# Shaping an antibody against an enoyl-CoA hydratase/isomerase

This site on an enoyl-CoA hydratase/isomerase family protein from Pseudomonadota poses a mixed chemical problem. Its helices present both hydrocarbon and polar side chains, while neighbouring loops expose aspartates and backbone groups. A binder has to cover the nonpolar patches and also replace the hydrogen bonds that the polar groups lose when water is pushed aside.

Target sequence: MSYRHLILDIDRSRHVATITLNKPERLNAIDQQDKTDIVDVLQTVQNDDDVWAIIWTGAGRGFCSGADLQGPVPHTTDESLNALLDEDTWVSHQGAALYAIDKPMIAAVNGVAAGAGFSLALCCDLRVGTSHSRFVTVFAERSLPPEGGMSFLLARIVGLSRAMDLCLTSRRVEADEAFRIGLLDRLVPEVN

Starting antibody Fv: VH: EVQLVESGGGLVKPGGSLRLSCAASGFPLRGRVMSWVRQTPEKRLEWVATIRERRNLKYFPDSVQGRFTISRDNAKNSLYLQMNSLRAEDTAVYYCARLILLIPTLAMDSWGQGTTVTVSS VL: DIVMTQTPLSLSVTPGQPASISCKSSQSLVRYGGRNFLNWYLQKPGQSPQLLIYLASNRFSGVPDRFSGSGSGTDFTLKISRVEAEDVGVYYCLQNLQYPLTFGGGTKVEIK

The predicted pose of the binder on its target:
């Protein structure tokens, strides 16, 4: 498996696939090619009978800081709503892929999880972190497939009141608070 | 070689019950989305149930909701359909099917040979 | 529920000639970046169904390229460019955009 900014490692004896976001110089921010690669790696691990569980993590200091906005100059014309929606459905395509996975997914949140990175962590069944784990809500994404969007998943994990607080303030949630409110399911010591 | 073998079909009176089994071989059932689809005597295909292991989600059409239950046993590599309160319109060949991910859709790539359920007086 | 309507109900084709099967849905099947959640299956005599086409136009592995799918939204077509004896059977479309999953009524293809 050869991806630009992903590492797929399958431990066939333990039946675990580890997917590492690997653009550490940009805190693993996701560009359009990275989104395509994420869709491909998800199809690979779902259809691989040796994979029974999936771990997501980030290389370096961060988990995933969200969308990489080093793209084309923002469009300033009055394009039709249909054209804009077509571009946004690329993000919805990644969400649909994450939702279609029928194997346990664990986010090993090794650092900051923001925007699309936070959404990825919320799509996982469990989140495990260290003292370096941090969560920041920047939800500009469209809703996920019919069973719910990212703000719905956040509310089911931390409760509606806390979900609203995080979305309205866009404040950073540090590891201790994340564990206390249920955003992290486990908090483990960092080992060097 | 991927194989799915259904069993447990037979003749049953209206209001009766049957339990269908689907034995999978050539792949582990663990981590696979599975469905039951039936084919009526008129050769219409009707989706009957889907089970997802993740979050233990189960889906049914209204025609069987509350009467049918789907379950799996990963240790025995087997899928089950419990059918209660059977009606004449449940008469069909029942297939189990494995789904694969062809992003962003799931598709039934492997089907069993089917088992016949006949519901009549 | 999304209703799937197939036409014709049956089709008798001279070997080597093209065949075309229509499937219409009561609602648009487009979602997630312009993708159409419509699959095609073939059930040969005495066999269980087999997948031919997924997402309206993609051939499944091992399916001959004489099979092609097209269409968008609510109107879909399966074409066989040159019908062969092994293509006889009943063709079904399936929408899997939303539950309940629903099949078309089927189109029987025969060789005359």
């Amino acid at each position: 498996m050869s991806y630009r900014h992903l590492i797929l490692d399958i431990d066939r004896s333990r039946h675990v696939a580890t997917i590492t976001l690997n653009k550490p110089e940009r805190l693993n921010a996701i560009d359009q090619q990275d989104k395509t690669d994420i869709v491909d790696v998800l199809q690979t691990v779902q259809n691989d009978d040796d994979v029974w569980a999936i771990i997501w993590t980030g290389a370096g200091r961060g988990f995933c800081s969200g969308a990489d906005l080093q793209g084309p100059v923002p469009h300033t014309t009055d394009e039709s709503l249909n054209a804009l929606l077509d571009e946004d459905t690329w993000v919805s395509h990644q969400g649909a892929a994450l939702y279609a996975i029928d194997k346990p997914m664990i986010a090993a949140v090794n650092g900051v999880a923001a925007g699309a990175g936070f959404s990825l962590a919320l799509c996982c069944d469990l989140r495990v972190g260290t003292s370096h784990s941090r969560f920041v809500t920047v939800f500009a994404e469209r809703s996920l497939p019919p069973e719910g969007g990212m703000s719905f998943l956040l509310a089911r994990i931390v409760g509606l009141s806390r979900a609203m607080d995080l979305c309205l303030t866009s404040r950073r949630v540090e590891a201790d608070e994340a564990f206390r409110i249920g955003l992290l399911d486990r908090l483990v010591p960092e080992v060097n | 070689e991927v194989q799915l073998v259904e069993s447990g079909g037979g003749l049953v009176k209206p209001g009766g019950s049957l339990r269908l089994s689907c034995a999978a071989s050539g792949f582990p059932l663990r981590g696979r989305v599975m469905s039951w689809v039936r084919q009526t005597p008129e050769k219409r295909l009707e989706w009957v149930a889907t089970i997802r292991e993740r979050r233990n989600l189960k889906y049914f059409p209204d025609s069987v909701q509350g009467r049918f239950t789907i379950s799996r046993d990963n240790a025995k590599n087997s899928l089950y359909l419990q059918m209660n309160s059977l009606r004449a319109e449940d008469t069909a060949v029942y297939y189990c099917a494995r789904l694969i991910l062809l992003i962003p859709t799931l598709a039934m790539d492997s089907w069993g040979q089917g088992t016949t359920v006949t519901v009549s007086s | 529920d999304i209703v799937m309507t197939q036409t014709p109900l049956s089709l008798s084709v001279t070997p080597g000639q093209p065949a075309s099967i229509s499937c219409k849905s009561s609602q648009s099947l487009v979602r997630y970046g312009g993708r159409n959640f419509l699959n095609w299956y073939l059930q040969k005599p005495g066999q269980s169904p087999q997948l031919l086409i997924y997402l309206a136009s993609n051939r499944f592995s091992g399916v001959p390229d004489r099979f092609s799918g097209s269409g968008s939204g609510t109107d879909f077509t399966l074409k066989i460019s040159r019908v062969e004896a092994e293509d006889v059977g009943v063709y079904y479309c399936l929408q899997n955009l939303q539950y309940p999953l629903t099949f078309g009524g089927g189109t029987k293809v025969e060789i005359k």

Residues are numbered sequentially along each chain, not by an antibody numbering scheme. All structures and binding changes here come from computation, with none measured at the bench. Each trial modifies the template, the best design up to that point, and is compared with it.

## CDR-H2 and the central contacts

Trial 1 combines heavy-chain R30K and R52E. R30 rests against target W52, while R52 forms a salt bridge with target D102 and hydrogen-bonds to the backbone of target Y99 and I101. Predicted affinity falls sharply, and the antibody can no longer be placed reliably. Glutamate would face a like charge and cannot donate hydrogen bonds to backbone carbonyls, which makes R52E the likelier cause, although R30K may contribute.

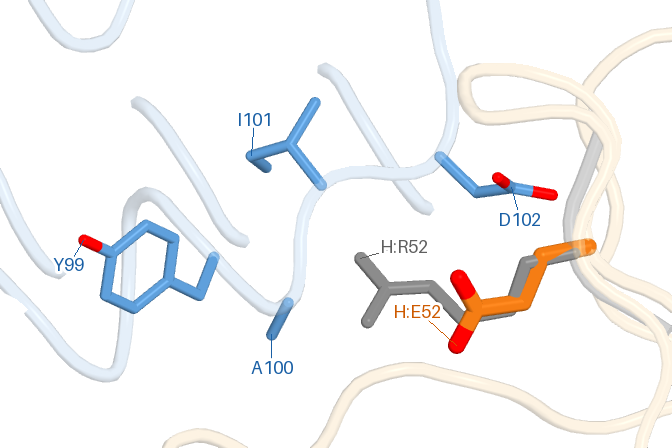
Heavy-chain R52E beside target Y99, I101 and D102, with the old side chain in gray, the new one in orange and target residues in blue. Here and below, any dashes link polar atoms that lie close in one sampled model; the text follows the consensus of the predictions, so the two can differ.

Trial 2 makes heavy-chain I103Y in CDR-H3. The isoleucine lies against target V39, L42, Q43, H93 and A97, and its backbone hydrogen-bonds to Q43. Predicted binding is about the same, so the template stays. Tyrosine keeps the backbone bond and the packing with V39 and A97, and hydrogen-bonds to H93. Its new polar contacts may simply offset the packing it gives up.

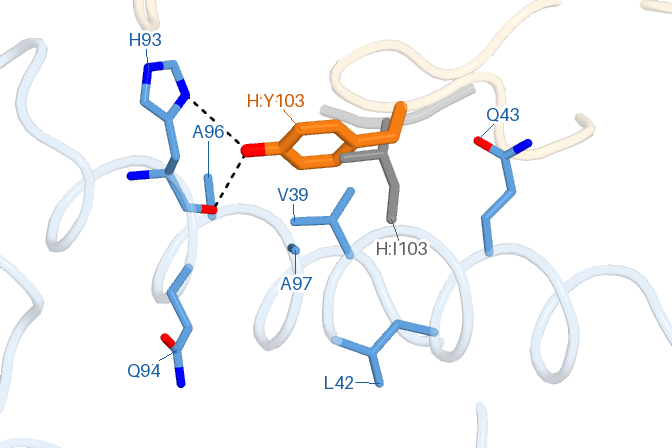
Heavy-chain I103Y among target V39, L42, Q43, H93 and A97.

Trial 3 pairs heavy-chain R52D with heavy-chain I100H. R52 again starts bonded to target D102 and the nearby backbone, whereas I100 only grazes target N47. This variant is predicted to bind far worse, with no dependable binding geometry. Both acids tried at position 52 accompany a large loss, consistent with repulsion from D102, though neither is tested alone.

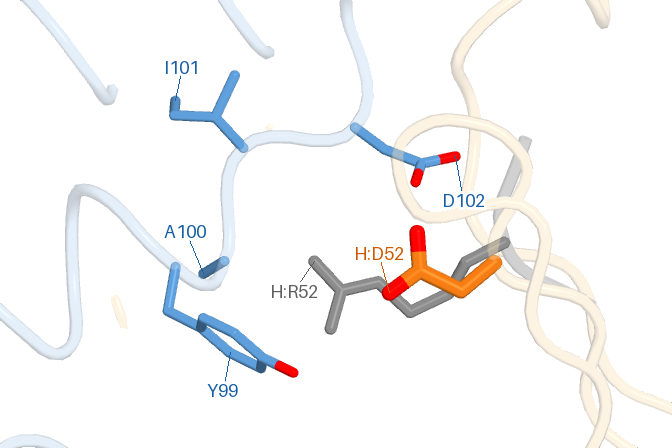
Heavy-chain R52D, laid onto the earlier design's pose, near target Y99, I101 and D102.

## CDR-L1 and the heavy-chain rim

Trial 4 introduces light-chain G33A, where the glycine just brushes target T89. The predicted effect is neutral, and the change is not kept. Alanine finds no lasting partner, so its methyl group probably has little to gain or disturb here.

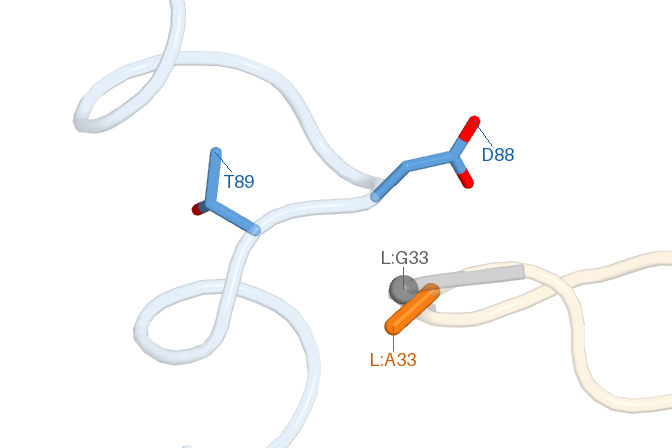
Light-chain G33A near target D88 and T89.

Trial 5 joins heavy-chain R55V to light-chain Y32R. R55 makes a salt bridge with target D125, and Y32 sits against target A96 and P145. The pair is expected to reduce affinity greatly, and the modelled complex becomes uncertain. Valine cannot pair with an aspartate, and arginine puts a charge where a ring met nonpolar surface. Either could account for the loss.

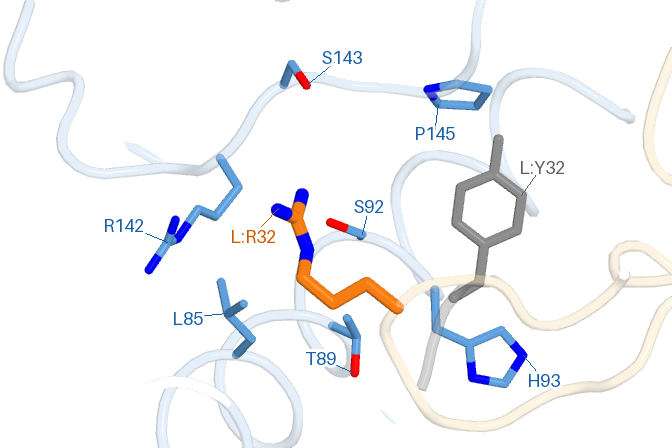
Light-chain Y32R, laid onto the earlier design's pose, with target S92, H93 and P145 among the residues drawn.

Trial 6 makes heavy-chain G31S in CDR-H1, where the glycine backbone hydrogen-bonds to target Q46. The variant is predicted to bind more tightly and becomes the template. In place of the Q46 bond, serine touches target D49 and hydrogen-bonds to it. A small hydroxyl donor suits a carboxylate, and probably helps by satisfying it while taking up little room.

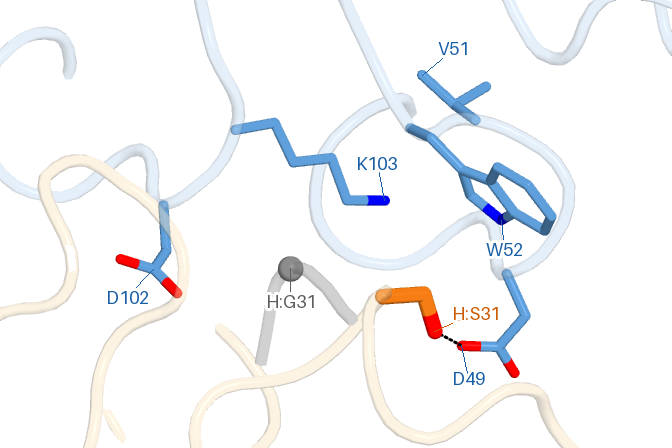
Heavy-chain G31S beside target D49, V51 and W52.

## Around the target's D125 loop

Trial 7 combines heavy-chain R54F and I100M. R54 hydrogen-bonds to the backbone of target L98, I101 and C123, forms a salt bridge with D125, and lies along D102 and K103. I100 contacts target N47. The predicted effect is strongly negative, leaving no trustworthy pose. Phenylalanine can supply neither the charge nor the side-chain hydrogen bonds, a plausible cause, though the methionine's share is unknown.

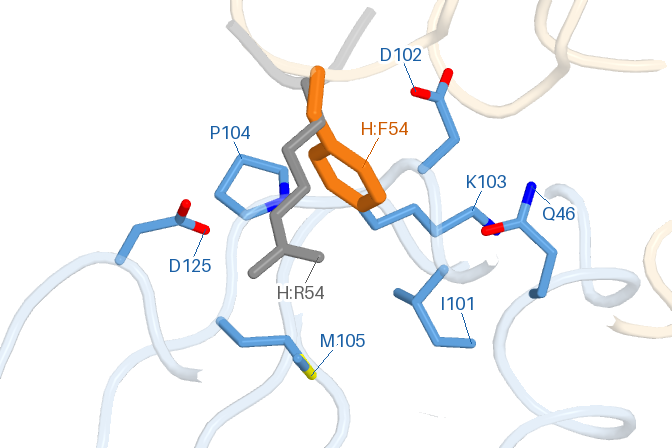
Heavy-chain R54F, laid onto the earlier design's pose, near target I101, D102, K103 and D125.

Trial 8 changes the same arginine alone, with heavy-chain R54Q, so its bonds to the target backbone and D125 are again at stake. The design is predicted to bind more weakly, and the template keeps R54. Glutamine retains the main-chain bond to target D102 and hydrogen-bonds to D125, but the salt bridge and the bonds to L98, I101 and C123 disappear. Polarity alone seems insufficient: arginine's reach, charge and spread of donors probably all matter.

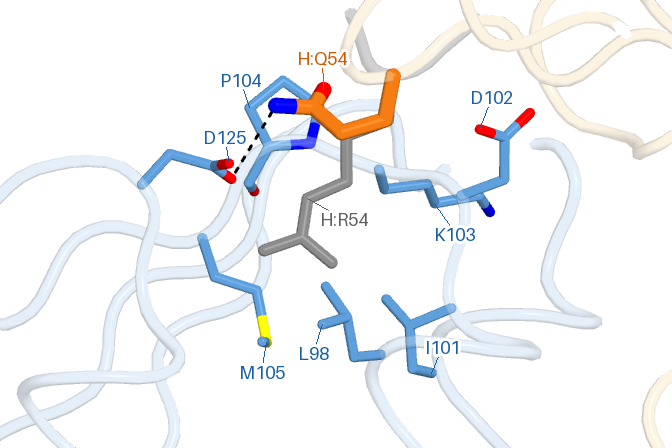
Heavy-chain R54Q among target L98, I101, D102, K103 and D125.

## CDR-L1 and the flanks of CDR-H3

Trial 9 tests light-chain G33N, at a glycine with no persistent target contact in this template. Predicted affinity is essentially unchanged, and glycine stays. Asparagine only skims target E87, which suggests that the position is too peripheral for an amide to add much.

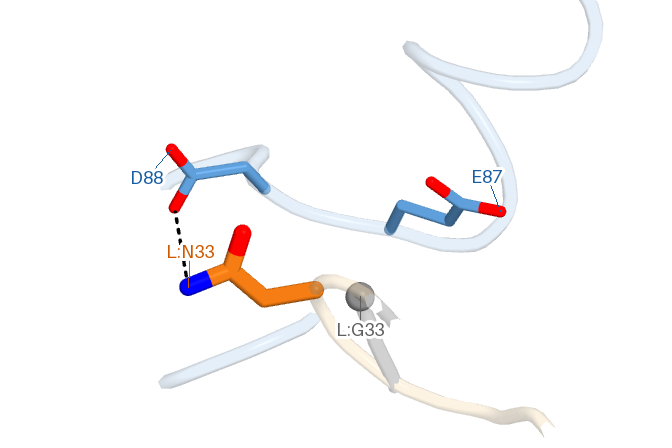
Light-chain G33N near target E87 and D88.

Trial 10 brings together heavy-chain I100L and light-chain R35P. I100 rests on target N47, and R35 on target H93. The variant is predicted to bind far more weakly, and its position on the target is unresolved. Proline could distort CDR-L1 by restricting its backbone, or leucine's different branching could unsettle CDR-H3. Every I100 replacement so far accompanies a large predicted loss, but always alongside another change.

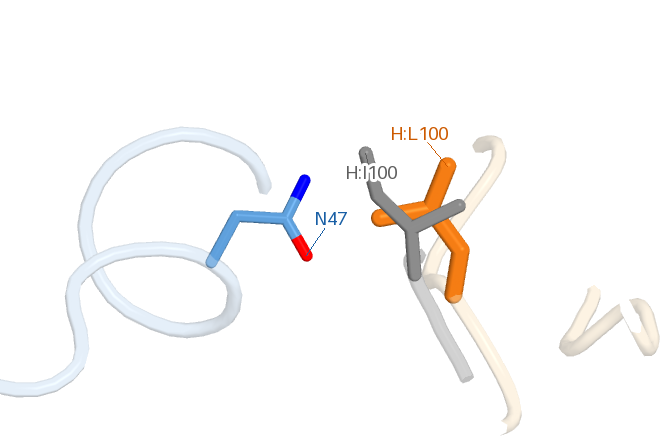
Heavy-chain I100L next to target N47.

Trial 11 pairs heavy-chain L106Y with light-chain R35D. L106 has no consistent contact with the target, while R35 leans on target H93. Predicted affinity rises, and both changes enter the template. Tyrosine reaches target Q46 and A100 and hydrogen-bonds to the A100 backbone, whereas D35 has no stable partner in this model. A ring tipped with a hydroxyl suits such a partly polar surface, so tyrosine offers the more visible explanation, but the pairing leaves the credit open.

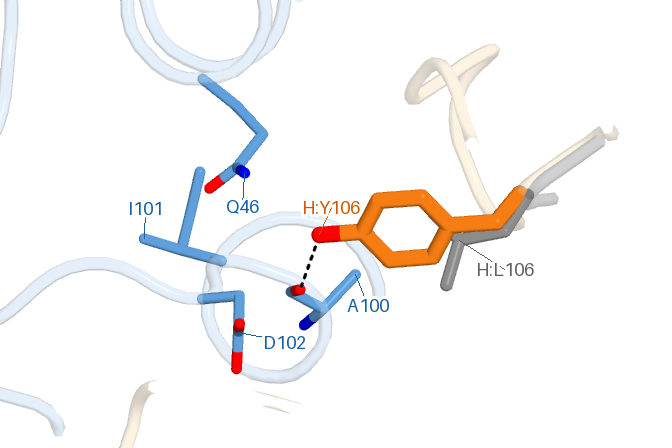
Heavy-chain L106Y with target Q46, A100, I101 and D102.

## CDR-H1 and the target's D49

Trial 12 makes heavy-chain S31E, replacing the serine that touches and hydrogen-bonds to target D49. The change is expected to reduce affinity severely, and no convincing complex emerges. Glutamate removes the donor and brings a larger, negative side chain toward the aspartate. Repulsion and crowding would both fit a position where serine fares best, glycine less well and glutamate worst.

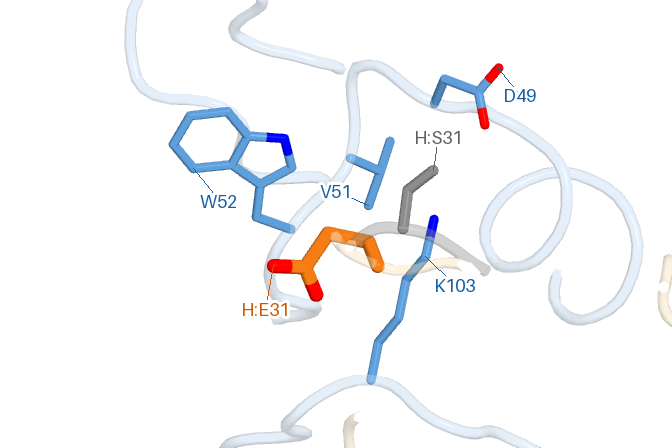
Heavy-chain S31E beside target D49, V51, W52 and K103.

Trial 13 introduces heavy-chain P28K, where the proline nestles against target D49 and W52. The variant is predicted to bind much worse. Lysine still touches D49 and bonds to it through the main chain, but forms no salt bridge and loses W52. Heavy-chain S31 also leaves D49 for target Q46 and K103, while heavy-chain R54 loses its contact with K103. Proline probably both covers the tryptophan and holds the loop in shape, so a positive charge near an acid is no substitute.

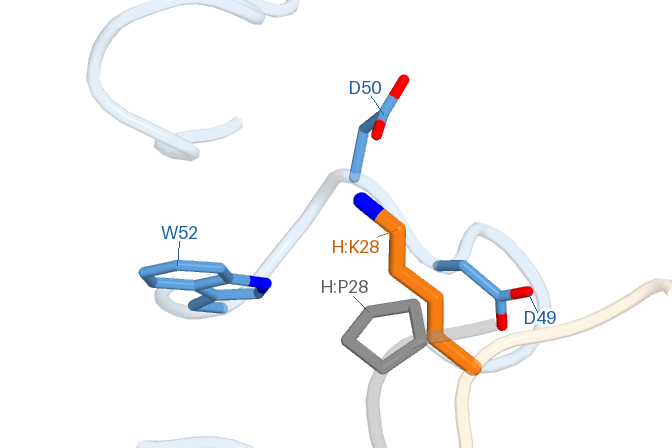
Heavy-chain P28K near target D49, D50 and W52.

## The helical face and its neighbours

Trial 14 combines heavy-chain I103V with light-chain G33A. In this template I103 contacts target V39, Q43 and A97 and has a main-chain hydrogen bond to Q43, while G33 has no regular partner. The predicted effect is positive, and the pair is carried forward. Valine keeps the same contacts, and alanine lightly touches target H93, which does little to explain the gain. G33A alone was neutral on an earlier template, but its surroundings have since changed, so neither change can take the credit.

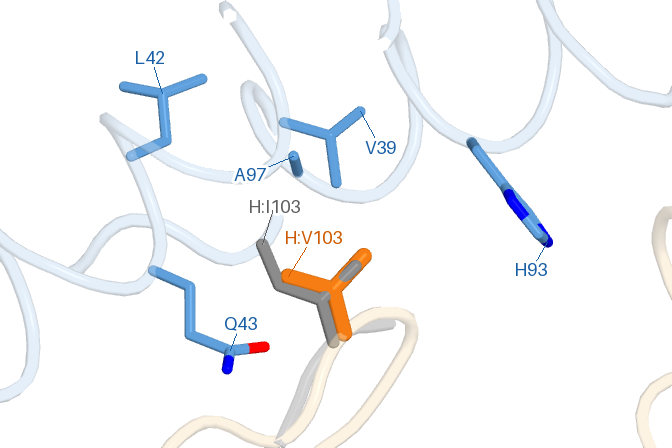
Heavy-chain I103V among target V39, L42, Q43, H93 and A97.

Trial 15 makes heavy-chain P104F, at a proline in glancing contact with target H93 and A96. Predicted binding holds roughly level, and the template is retained. Phenylalanine settles against target H93, A96 and A97, but heavy-chain V103 loses its packing with target V39, Q43 and A97. The larger ring appears to gain contact at its neighbour's expense.

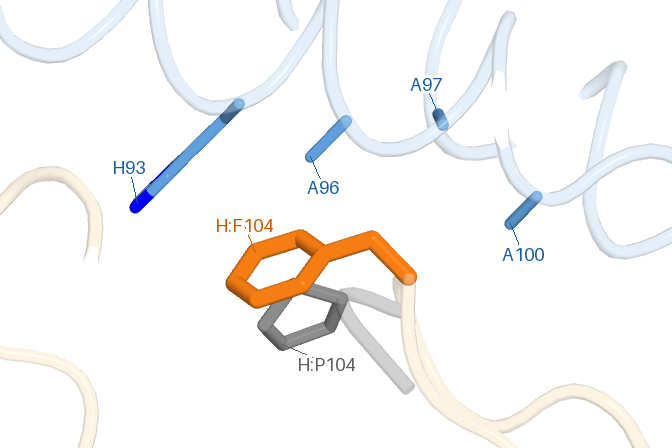
Heavy-chain P104F against target H93, A96, A97 and A100.

Trial 16 pairs heavy-chain R30N with light-chain Y32L. R30 lies against target W52, and Y32 against target S92 and A96. Predicted affinity drops steeply, and the binding mode is no longer well defined. Asparagine may be too short to cover the tryptophan, and leucine lacks tyrosine's flat face. Replacements at both positions also accompanied large losses earlier, but none was made alone.

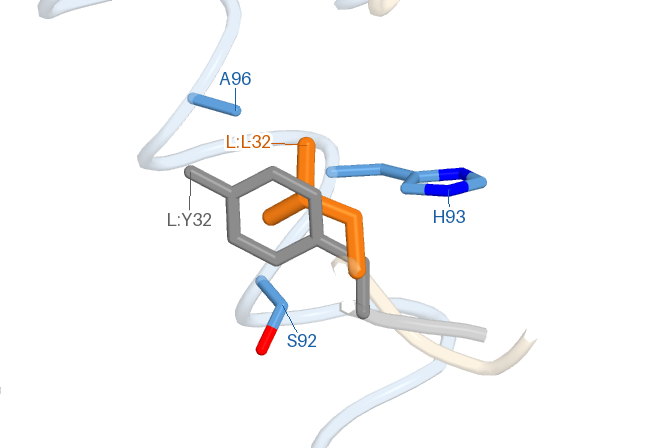
Light-chain Y32L, laid onto the earlier design's pose, near target S92, H93 and A96.

## The assembled interface

The best design is the template from trial 14, carrying heavy-chain G31S, I103V and L106Y with light-chain G33A and R35D. It is predicted to bind far better than the starting antibody, with a confidently modelled interface in which light-chain D35 now hydrogen-bonds to target H93.

Final design: VH: EVQLVESGGGLVKPGGSLRLSCAASGFPLRSRVMSWVRQTPEKRLEWVATIRERRNLKYFPDSVQGRFTISRDNAKNSLYLQMNSLRAEDTAVYYCARLILLVPTYAMDSWGQGTTVTVSS VL: DIVMTQTPLSLSVTPGQPASISCKSSQSLVRYAGDNFLNWYLQKPGQSPQLLIYLASNRFSGVPDRFSGSGSGTDFTLKISRVEAEDVGVYYCLQNLQYPLTFGGGTKVEIK

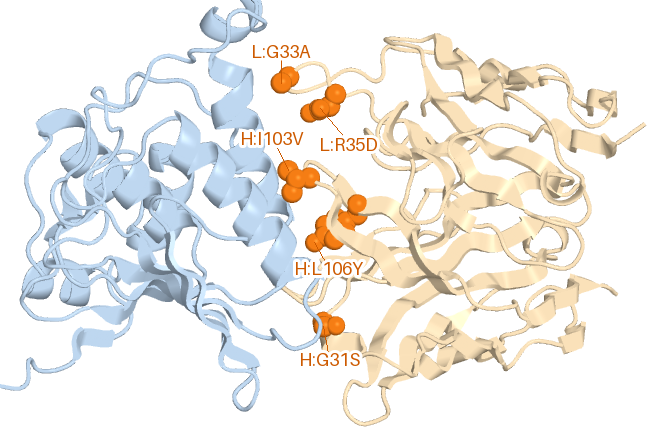
The whole final complex, with the target in pale blue, the binder in pale orange and side chains that differ from the start as orange spheres.

## What this target wants

The predictions favor positive, donor-rich side chains at the acidic loops: heavy-chain R52 at target D102, and R54 and R55 at target D125. The evidence is most direct for R54. Around target D49 and W52, they favor heavy-chain proline at 28 and a small donor, serine, at 31. Heavy-chain R32 and R98 form salt bridges with D49, though neither is varied, and R30 covers W52.

On the helices, the favored design has a compact nonpolar residue at heavy-chain 103, isoleucine at heavy-chain 100, and tyrosines at heavy-chain 106 and light-chain 32, although the support for these comes from paired changes. Light-chain 33 tolerates the small residues tried, and light-chain 35 need not be positive.

The predictions argue against acids facing the target's aspartates, against giving up the arginines that bond to its backbone, and against replacing the CDR-H1 proline with lysine. Extra bulk at the tip of CDR-H3 brings no predicted gain, apparently because it trades one contact for another.